# Binding a strand and its flanking loops on a DOMON-like domain

A binder at this site must settle against β-strands and loops where nonpolar side chains lie among arginines and acidic residues. The chemical problem is to cover the nonpolar surface without stranding charges or backbone groups that water would otherwise satisfy.

The target is a DOMON-like domain-containing protein from a Rhodocyclaceae bacterium, and the binder is a 67-residue minibinder. Every structure and binding effect here is computed, not measured.

Target sequence: MTPDAPLLLVAHPGNPPIAVERITVAVSAPGGAVRLHYRIRCGDDALHVPGRAAAGFADGLWRHTCFEAFFAPVGASAYREFNFSADGRWAGYCFANWRQRSGDLRGFPAPRLSVGWLDRALEVDVVLPAALLGDAERFDVGLSAVVEGRDRALGYWALSHAPGPPDFHRRAGFCYRLGRDPGGEAR

Starting binder: DFDEGEAFPVKLKSGKRALFVINNNDIDGVVSILRRYSKKDRKEIIKELSKKLSKKIIKKLKKRLGV

The two are predicted to dock like this:
């Protein structure tokens, strides 16, 4: 009962015409960790593909294709943002309130991250170890992606959008409720 | 002994390209992605991964993927 059906991300109405057919995210919480699997299906040559692989923590990943997840403990204004790039880098940030950055997670255990490009699909599989998520057992979760088309235009995809420009940090957009099973996966 | 992830660009005979990042011997992530590929492409990708990954890890991948 841990794995749910993949969640569908919705294109922002203001997006440029990028030939993305579907973006989904599967979410599960084994042993207090959180696993995310993003998949983009797209037309032939629709996306800008990174020319090189990279690894490690990096800022500014949203300037190119970037997979994102936001975790806010239920009832809290604070939240954490995670970014995963198509070339294999990651970032994690802490916020006290809407876009009020209070720190980063550079010194924490890195997520497990696997990226695969093949044919008309880009897939990213991530495991966030429990330490990256703090002590909370229940989260309001936001899920989103920035997609860079072949012409370098950026499209924005999320579980939901408010009117106006894209804002992945908007708290109302953290509309997926996730519970972690504390200690259950350890036995 | 590698604390950060390793990145593996892979070019297949067909001209297709794949990129893999594998942190902390994350066999499960790699298996999850590779299962969506053809058996031919899996074999080629695993061959390229074996150039840098240990024999123990490659044996586990082959067992999980049936290749």
């Amino acid at each position: 009962m841990t794995p749910d059906a993949p969640l569908l991300l919705v294109a922002h109405p203001g997006n440029p015409p990028i030939a993305v057919e579907r973006i989904t995210v599967a979410v599960s919480a084994p042993g207090g960790a959180v696993r995310l699997h993003y998949r983009i299906r797209c037309g032939d040559d629709a996306l800008h593909v990174p020319g090189r692989a990279a690894a490690g923590f990096a800022d500014g990943l949203w300037r190119h294709t970037c997979f994102e997840a936001f975790f806010a403990p239920v009832g809290a204004s604070a939240y954490r943002e995670f970014n995963f790039s198509a070339d294999g880098r990651w970032a994690g940030y802490c916020f006290a309130n809407w876009r009020q950055r209070s720190g980063d997670l550079r010194g924490f255990p890195a997520p497990r991250l696997s990226v695969g490009w093949l044919d008309r699909a880009l897939e990213v599989d991530v495991v966030l170890p429990a330490a990256l998520l703090g002590d909370a057992e229940r989260f309001d979760v936001g899920l989103s992606a920035v997609v860079e088309g072949r012409d370098r235009a950026l499209g924005y995809w999320a579980l939901s959008h408010a009117p106006g420009p894209p804002d992945f940090h908007r708290r109302a957009g953290f509309c997926y409720r996730l519970g972690r099973d504390p200690g259950g996966e350890a036995r | 002994d590698f604390d950060e992830g390793e990145a593996f660009p892979v070019k297949l005979k067909s001209g297709k390209r794949a990129l893999f990042v594998i942190n902390n011997n994350d066999i499960d992530g790699v298996v999850s992605i590779l299962r969506r590929y053809s058996k031919k492409d899996r074999k080629e990708i695993i061959k390229e991964l074996s150039k840098k990954l240990s024999k123990k890890i490659i044996k586990k991948l082959k067992k999980r993927l049936g290749v």

All substitutions are in the binder. Each design is built on and compared with the parent sequence, meaning the best so far.

## The binder's strands and adjoining loops

Design 1, p.Glu4Arg, reverses the charge of a loop residue with no steady target contact. For this variant, we'd expect binding on par with that of the parent sequence, which is retained. Arg4 only grazes target Ala55, so neither charge seems to find a partner.

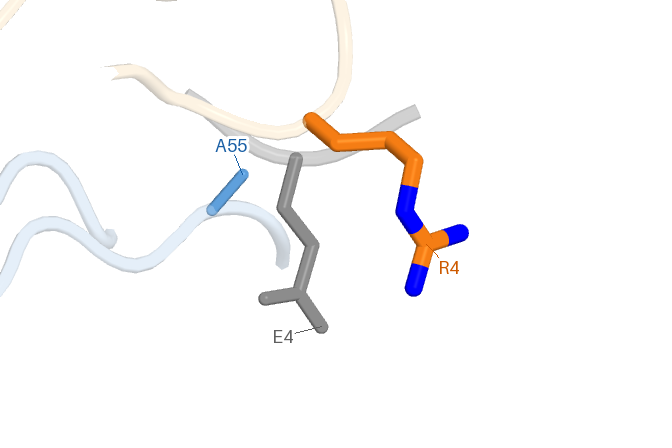
The p.Glu4Arg site beside target Ala55, with the old binder laid onto the new pose, the old side chain gray, the new one orange and target residues blue. Dashes in these pictures mark polar contacts in a single prediction; some don't hold up in repeat predictions, and the text doesn't count them.

Design 2 is p.Ala18Gly/p.Asn23Arg. Ala18, in the second strand, brushes target Trp117, and the loop residue Asn23 lightly touches target Pro111, Arg112 and Leu113. If this pair is introduced, binding is predicted to improve, and both substitutions are carried forward. Gly18 stays in light contact, while Arg23 packs against target Arg112 as binder Asp26 leaves it. Binder Leu12 and Phe20 now reach target Leu118. The strand may sit closer, though neither substitution can be credited alone.

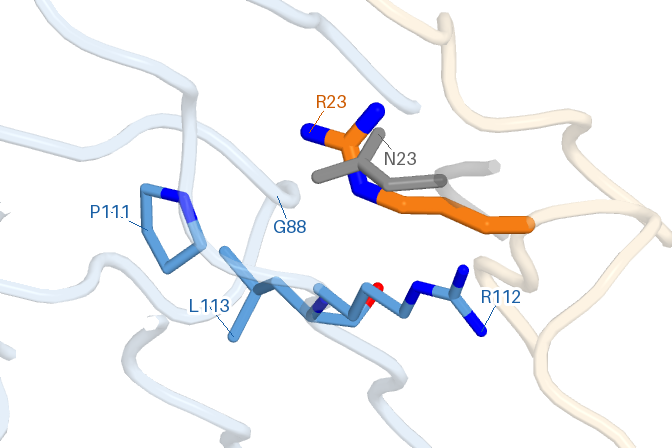
The p.Asn23Arg site with target Gly88, Pro111, Arg112 and Leu113.

Design 3, p.Gly18Ile, puts a branched side chain where glycine skims target Trp117 and Leu118. The predicted effect is much weaker binding, and Gly18 stays. No reliable bound arrangement emerges. Since alanine and glycine both fit, the position probably has room only for a small residue.

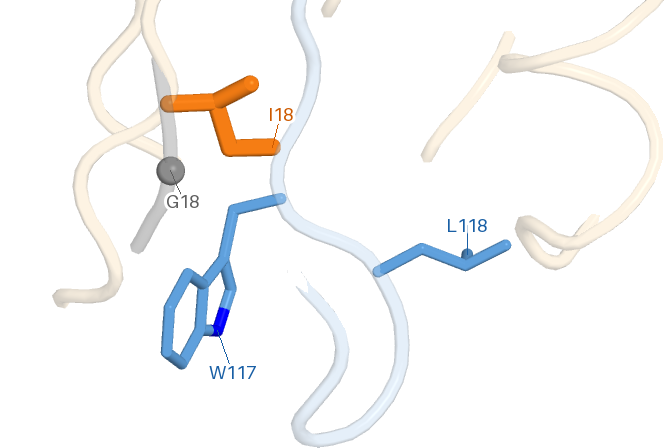
The p.Gly18Ile site with target Trp117 and Leu118.

Design 4, p.Ala7Phe, enlarges a first-strand residue resting on target Ala53. If we introduce it, we expect to see looser binding, so Ala7 is kept. The ring spreads across target Gly51, Arg52 and Ala53, and binder Arg36 gains packing with target Glu123. These added contacts do not explain the loss.

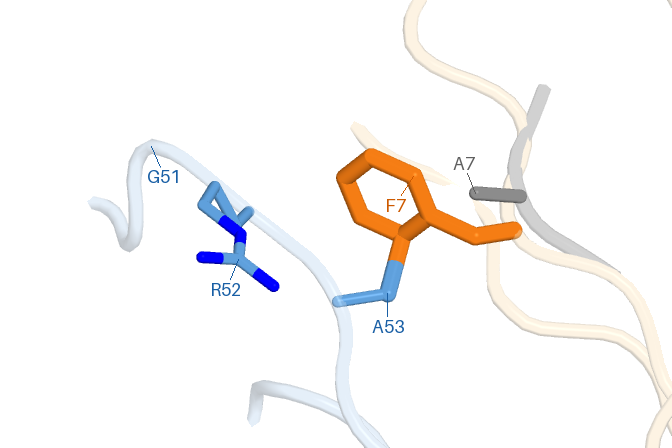
The p.Ala7Phe site with target Gly51, Arg52 and Ala53.

## The second strand and first helix

Design 5 is p.Arg17His/p.Asp28Glu. Arg17 grazes target Leu118 and Asp119, and Asp28, in the first helix, makes a backbone hydrogen bond with target Arg35. For this variant, we'd expect binding to match the parent sequence, which stands. Both new residues repeat the old contacts. Binder Arg23 and Asn24 gain hydrogen bonds to the target backbone, perhaps offsetting the loss of Arg23's packing and of binder Lys16's salt bridge to target Asp119.

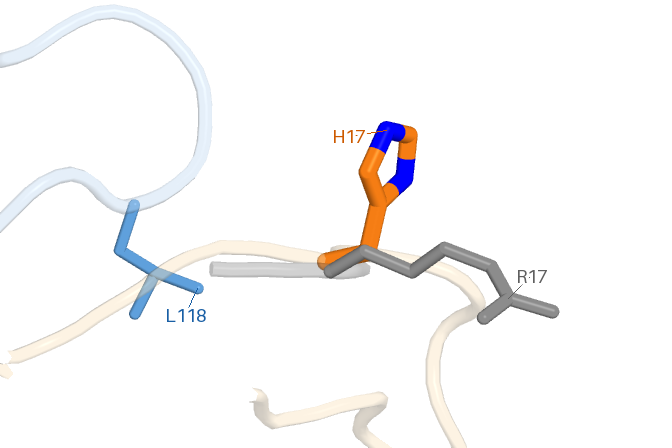
The p.Arg17His site with target Leu118.

Design 6, p.Ile33Met/p.Arg36Gln, changes the same helix. Ile33 lies against target Ser114, Val115, Glu123 and Asp125, while Arg36 forms a salt bridge with target Glu123 close to target Arg39. If these substitutions are introduced, predicted binding stays about the same, and neither is adopted. Met33 keeps all those partners but Asp125, and Gln36 hydrogen-bonds to Glu123. Relief from the neighboring positive charge may compensate for the lost salt bridge.

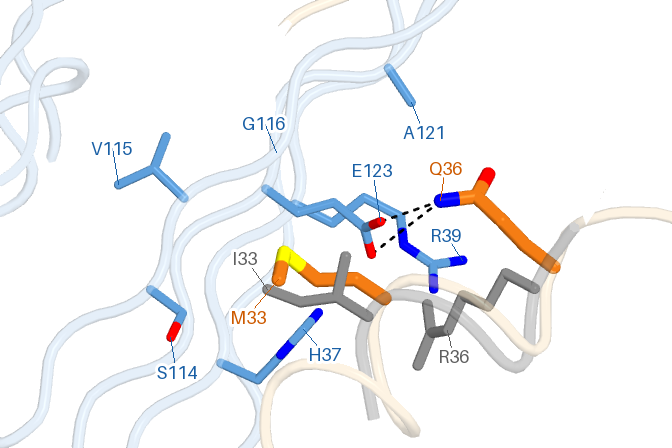
The p.Ile33Met/p.Arg36Gln sites with target His37, Arg39, Ser114, Val115, Gly116 and Glu123.

Design 7 is p.Arg17Lys/p.Phe20Leu/p.Val21Glu/p.Arg36Ala. Besides the two arginines just described, it replaces Phe20, which covers target Gly116 and Leu118, and Val21, which meets target Ala53 and pairs backbones with target Val115. The expected effect is that binding gets far weaker, so the parent sequence remains. The modelled complex is too uncertain to assign contacts. A carboxylate in valine's nonpolar seat is one plausible cause, but lost ring packing or the missing salt bridge could contribute.

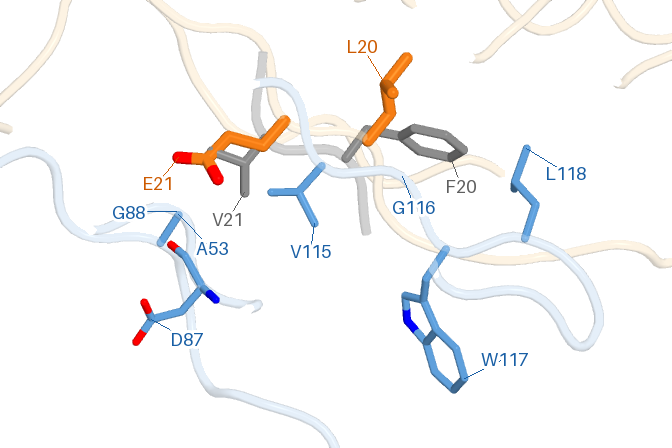
The p.Phe20Leu/p.Val21Glu sites with target Ala53, Asp87, Val115, Gly116 and Leu118.

Design 8 is p.Arg17Gln/p.Arg23Trp/p.Gly29His/p.Ile33Tyr. Arg17 is peripheral, Arg23 leans on target Arg112, Gly29 skims target Arg35 and Asp125, and Ile33 rests on the target's strands. If we introduce all four, we expect much looser binding, and none is kept. No dependable pose is found. Two new rings on the helix may hold it off the target, although no single substitution can be blamed.

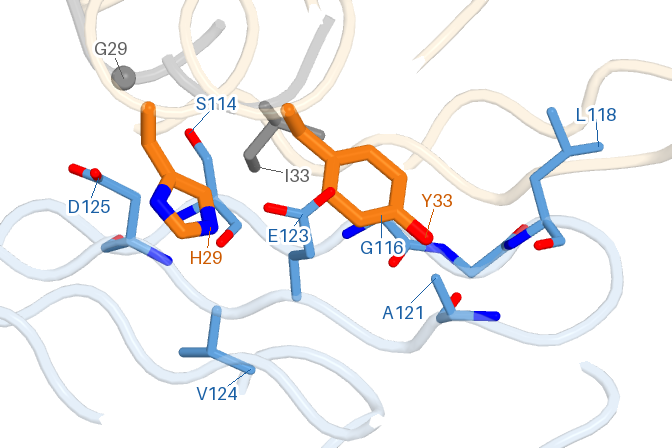
The p.Gly29His/p.Ile33Tyr variant laid onto the earlier design's pose, with target Ser114, Gly116, Glu123 and Asp125.

## The pairing with the target's strand

Design 9, p.Leu19Asn, alters a residue whose backbone hydrogen-bonds to that of target Trp117. For this variant, we'd expect stronger binding, and it becomes the parent sequence. Asn19 preserves the pairing and packs against target Gly51. Binder Glu4, Ala7 and Ile45 gain contact with target Ala55, Arg52 and Leu118, respectively. A compact amide probably suits the exposed backbone of this target loop better than leucine does.

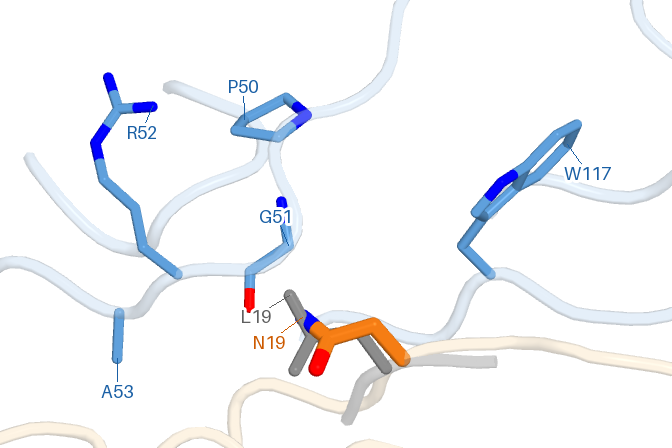
The p.Leu19Asn site with target Pro50, Gly51, Arg52, Ala53 and Trp117.

Design 10, p.Arg17Ala/p.Phe20Ala, trims Arg17, which just reaches target Leu118, and Phe20, which lies over target Gly116 and Leu118. If both are introduced, binding is predicted to weaken sharply, so they are dropped. The binder has no convincing placement. Loss of the ring is the likelier cause, since glycine leaves space for a large partner and Arg17 makes little contact. However, both designs that replace Phe20 also replace Arg17.

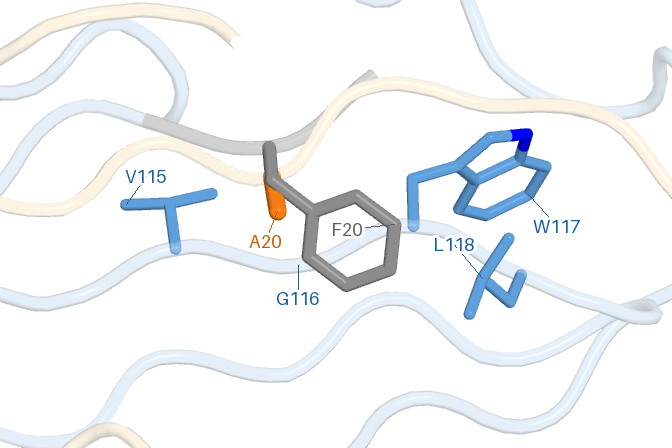
The p.Phe20Ala site with target Val115, Gly116, Trp117 and Leu118.

Design 11 is p.Val21Ile/p.Ser32Asn. Val21 now contacts target Ala53, Asp87 and Val115, and the helix residue Ser32 hydrogen-bonds to target His37. The predicted effect is that binding gets stronger, and both substitutions enter the parent sequence. Ile21 keeps valine's partners, while Asn32 bonds to target Asp125 instead. Binder Asn19 trades packing for a hydrogen bond to the target Gly51 backbone, Asp26 gains a salt bridge to target Arg35, and Ala7 loses its packing. Fuller nonpolar filling or the new polar links could account for the gain.

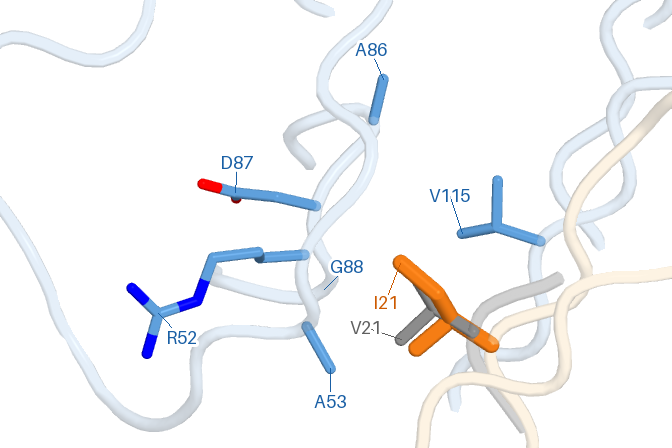
The p.Val21Ile site with target Arg52, Ala53, Ala86, Asp87, Gly88 and Val115.

## The charged flank and surrounding loops

Design 12 is p.Ile22Asn/p.Arg36Glu. Ile22 brushes target Ser114. Arg36, though near target Arg39 and Arg41, forms its salt bridge with target Glu123 and hydrogen-bonds to the target Leu118 backbone. If we introduce the pair, we expect to see far looser binding, and the parent sequence is unchanged. Asn22 bonds to Ser114, but Glu36 sits against the like-charged Glu123. Repulsion is a reasonable inference, given that neutral glutamine is tolerated in design 6, though Asn22 may share responsibility.

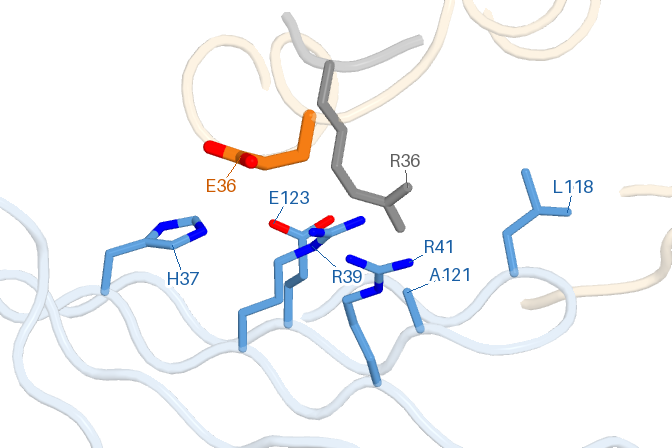
The p.Arg36Glu site with target His37, Arg39, Arg41, Leu118 and Glu123.

Design 13, p.Ser54Pro, changes a loop residue with no steady target contact. For this variant, we'd expect binding to be stronger, so it is carried forward. Pro54 also stays clear of the target, and binder Arg36 loses its hydrogen bond to target Leu118. The contacts offer no explanation, but proline may stiffen the binder's loop.

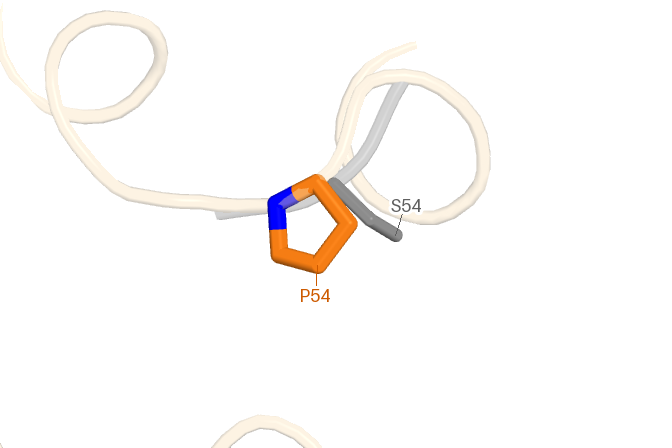
The p.Ser54Pro site, with no target residue close enough to be drawn.

Design 14 is p.Ile21Tyr/p.Arg23Leu/p.Asn25Gln/p.Asp26Gln. Ile21 sits against target Ala53, Asp87 and Val115, and Arg23 hydrogen-bonds to the backbones of target Gly88 and Leu113. Asn25 grazes target Arg112, while Asp26 packs against it and pairs with target Arg35. If these substitutions are introduced, modelled binding weakens greatly, and all are discarded. Tyr21 adds a hydrogen bond to the target Pro50 backbone, Leu23 packs against Gly88 and Leu113, and Gln25 has no steady partner. Gln26 makes several hydrogen bonds but no salt bridge, and binder Asn19 loses its bond to target Gly51. Crowding by tyrosine or the lost charge pair may outweigh the additions.

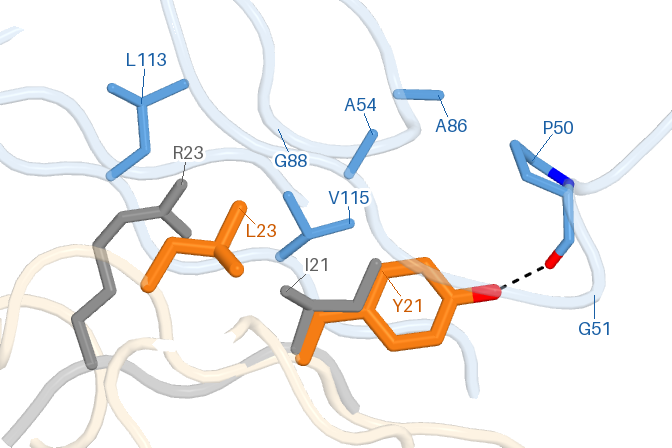
The p.Ile21Tyr/p.Arg23Leu sites with target Pro50, Gly51, Gly88, Leu113 and Val115.

Design 15 is p.Asp1Asn/p.Gly5Leu/p.Ile22Phe/p.Ile45Val. Asp1 has no steady contact, Gly5 and Ile22 only skim target Ala53 and Val115, respectively, and Ile45, in the second helix, rests on target Leu118. The expected effect is that binding gets stronger, and all four substitutions are kept. Leu5 packs against target Ala53, Ala55 and Gly88, and Phe22 against target Ser114. Asn1 remains free, Val45 nearly lets go of Leu118, and binder Asp26 shifts its salt bridge to target Arg112. Covering small target residues with larger nonpolar groups plausibly helps, though no substitution is isolated.

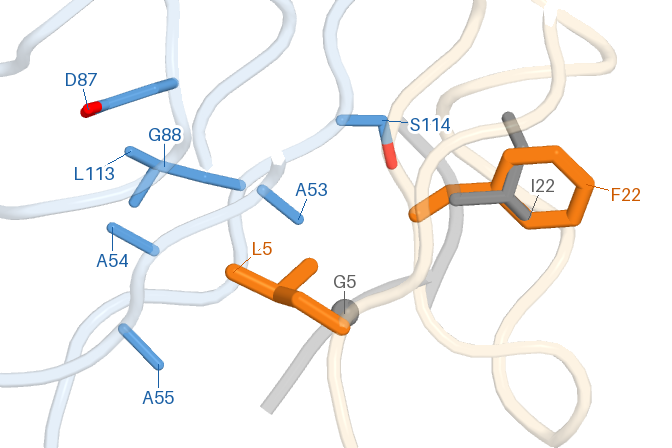
The p.Gly5Leu/p.Ile22Phe sites with target Ala53, Ala55, Gly88, Leu113 and Ser114.

## The interface as a whole

Design 15 is the best overall, with a confidently modelled interface and much stronger predicted binding than the starting binder.

Final binder: NFDELEAFPVKLKSGKRGNFIFRNNDIDGVVNILRRYSKKDRKEVIKELSKKLPKKIIKKLKKRLGV

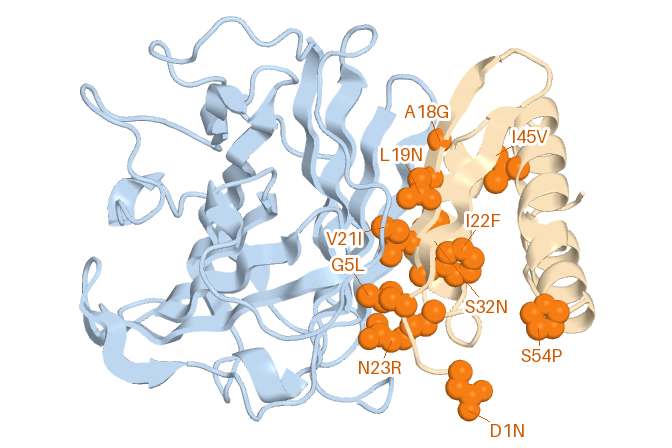
The final complex, with the target pale blue, the binder pale orange and side chains that differ from the start as orange spheres.

The predictions favor a binder strand that pairs through positions 17, 19 and 21 with the backbones of target Asp119, Trp117 and Val115. Along it, they prefer a very small residue at 18, asparagine at 19 facing target Gly51, and a branched aliphatic residue at 21. The best design also lays Phe20 over target Gly116, Phe22 against target Ser114 and Leu5 on the target's alanine-rich loop, while binder Leu12 and Tyr37 meet target Leu118.

On the flank, the models favor a nonpolar chain such as isoleucine or methionine at binder position 33, and arginine or glutamine at 36 opposite target Glu123. Binder Asn32 pairs with target Asp125, and binder Asp26 with target Arg112.

The predictions argue most directly against isoleucine at binder position 18 and phenylalanine at 7. On the less certain evidence of combined substitutions, they also discourage shrinking Phe20, placing glutamate or tyrosine at 21, adding rings at 29 and 33, and setting an acid at 36 against target Glu123.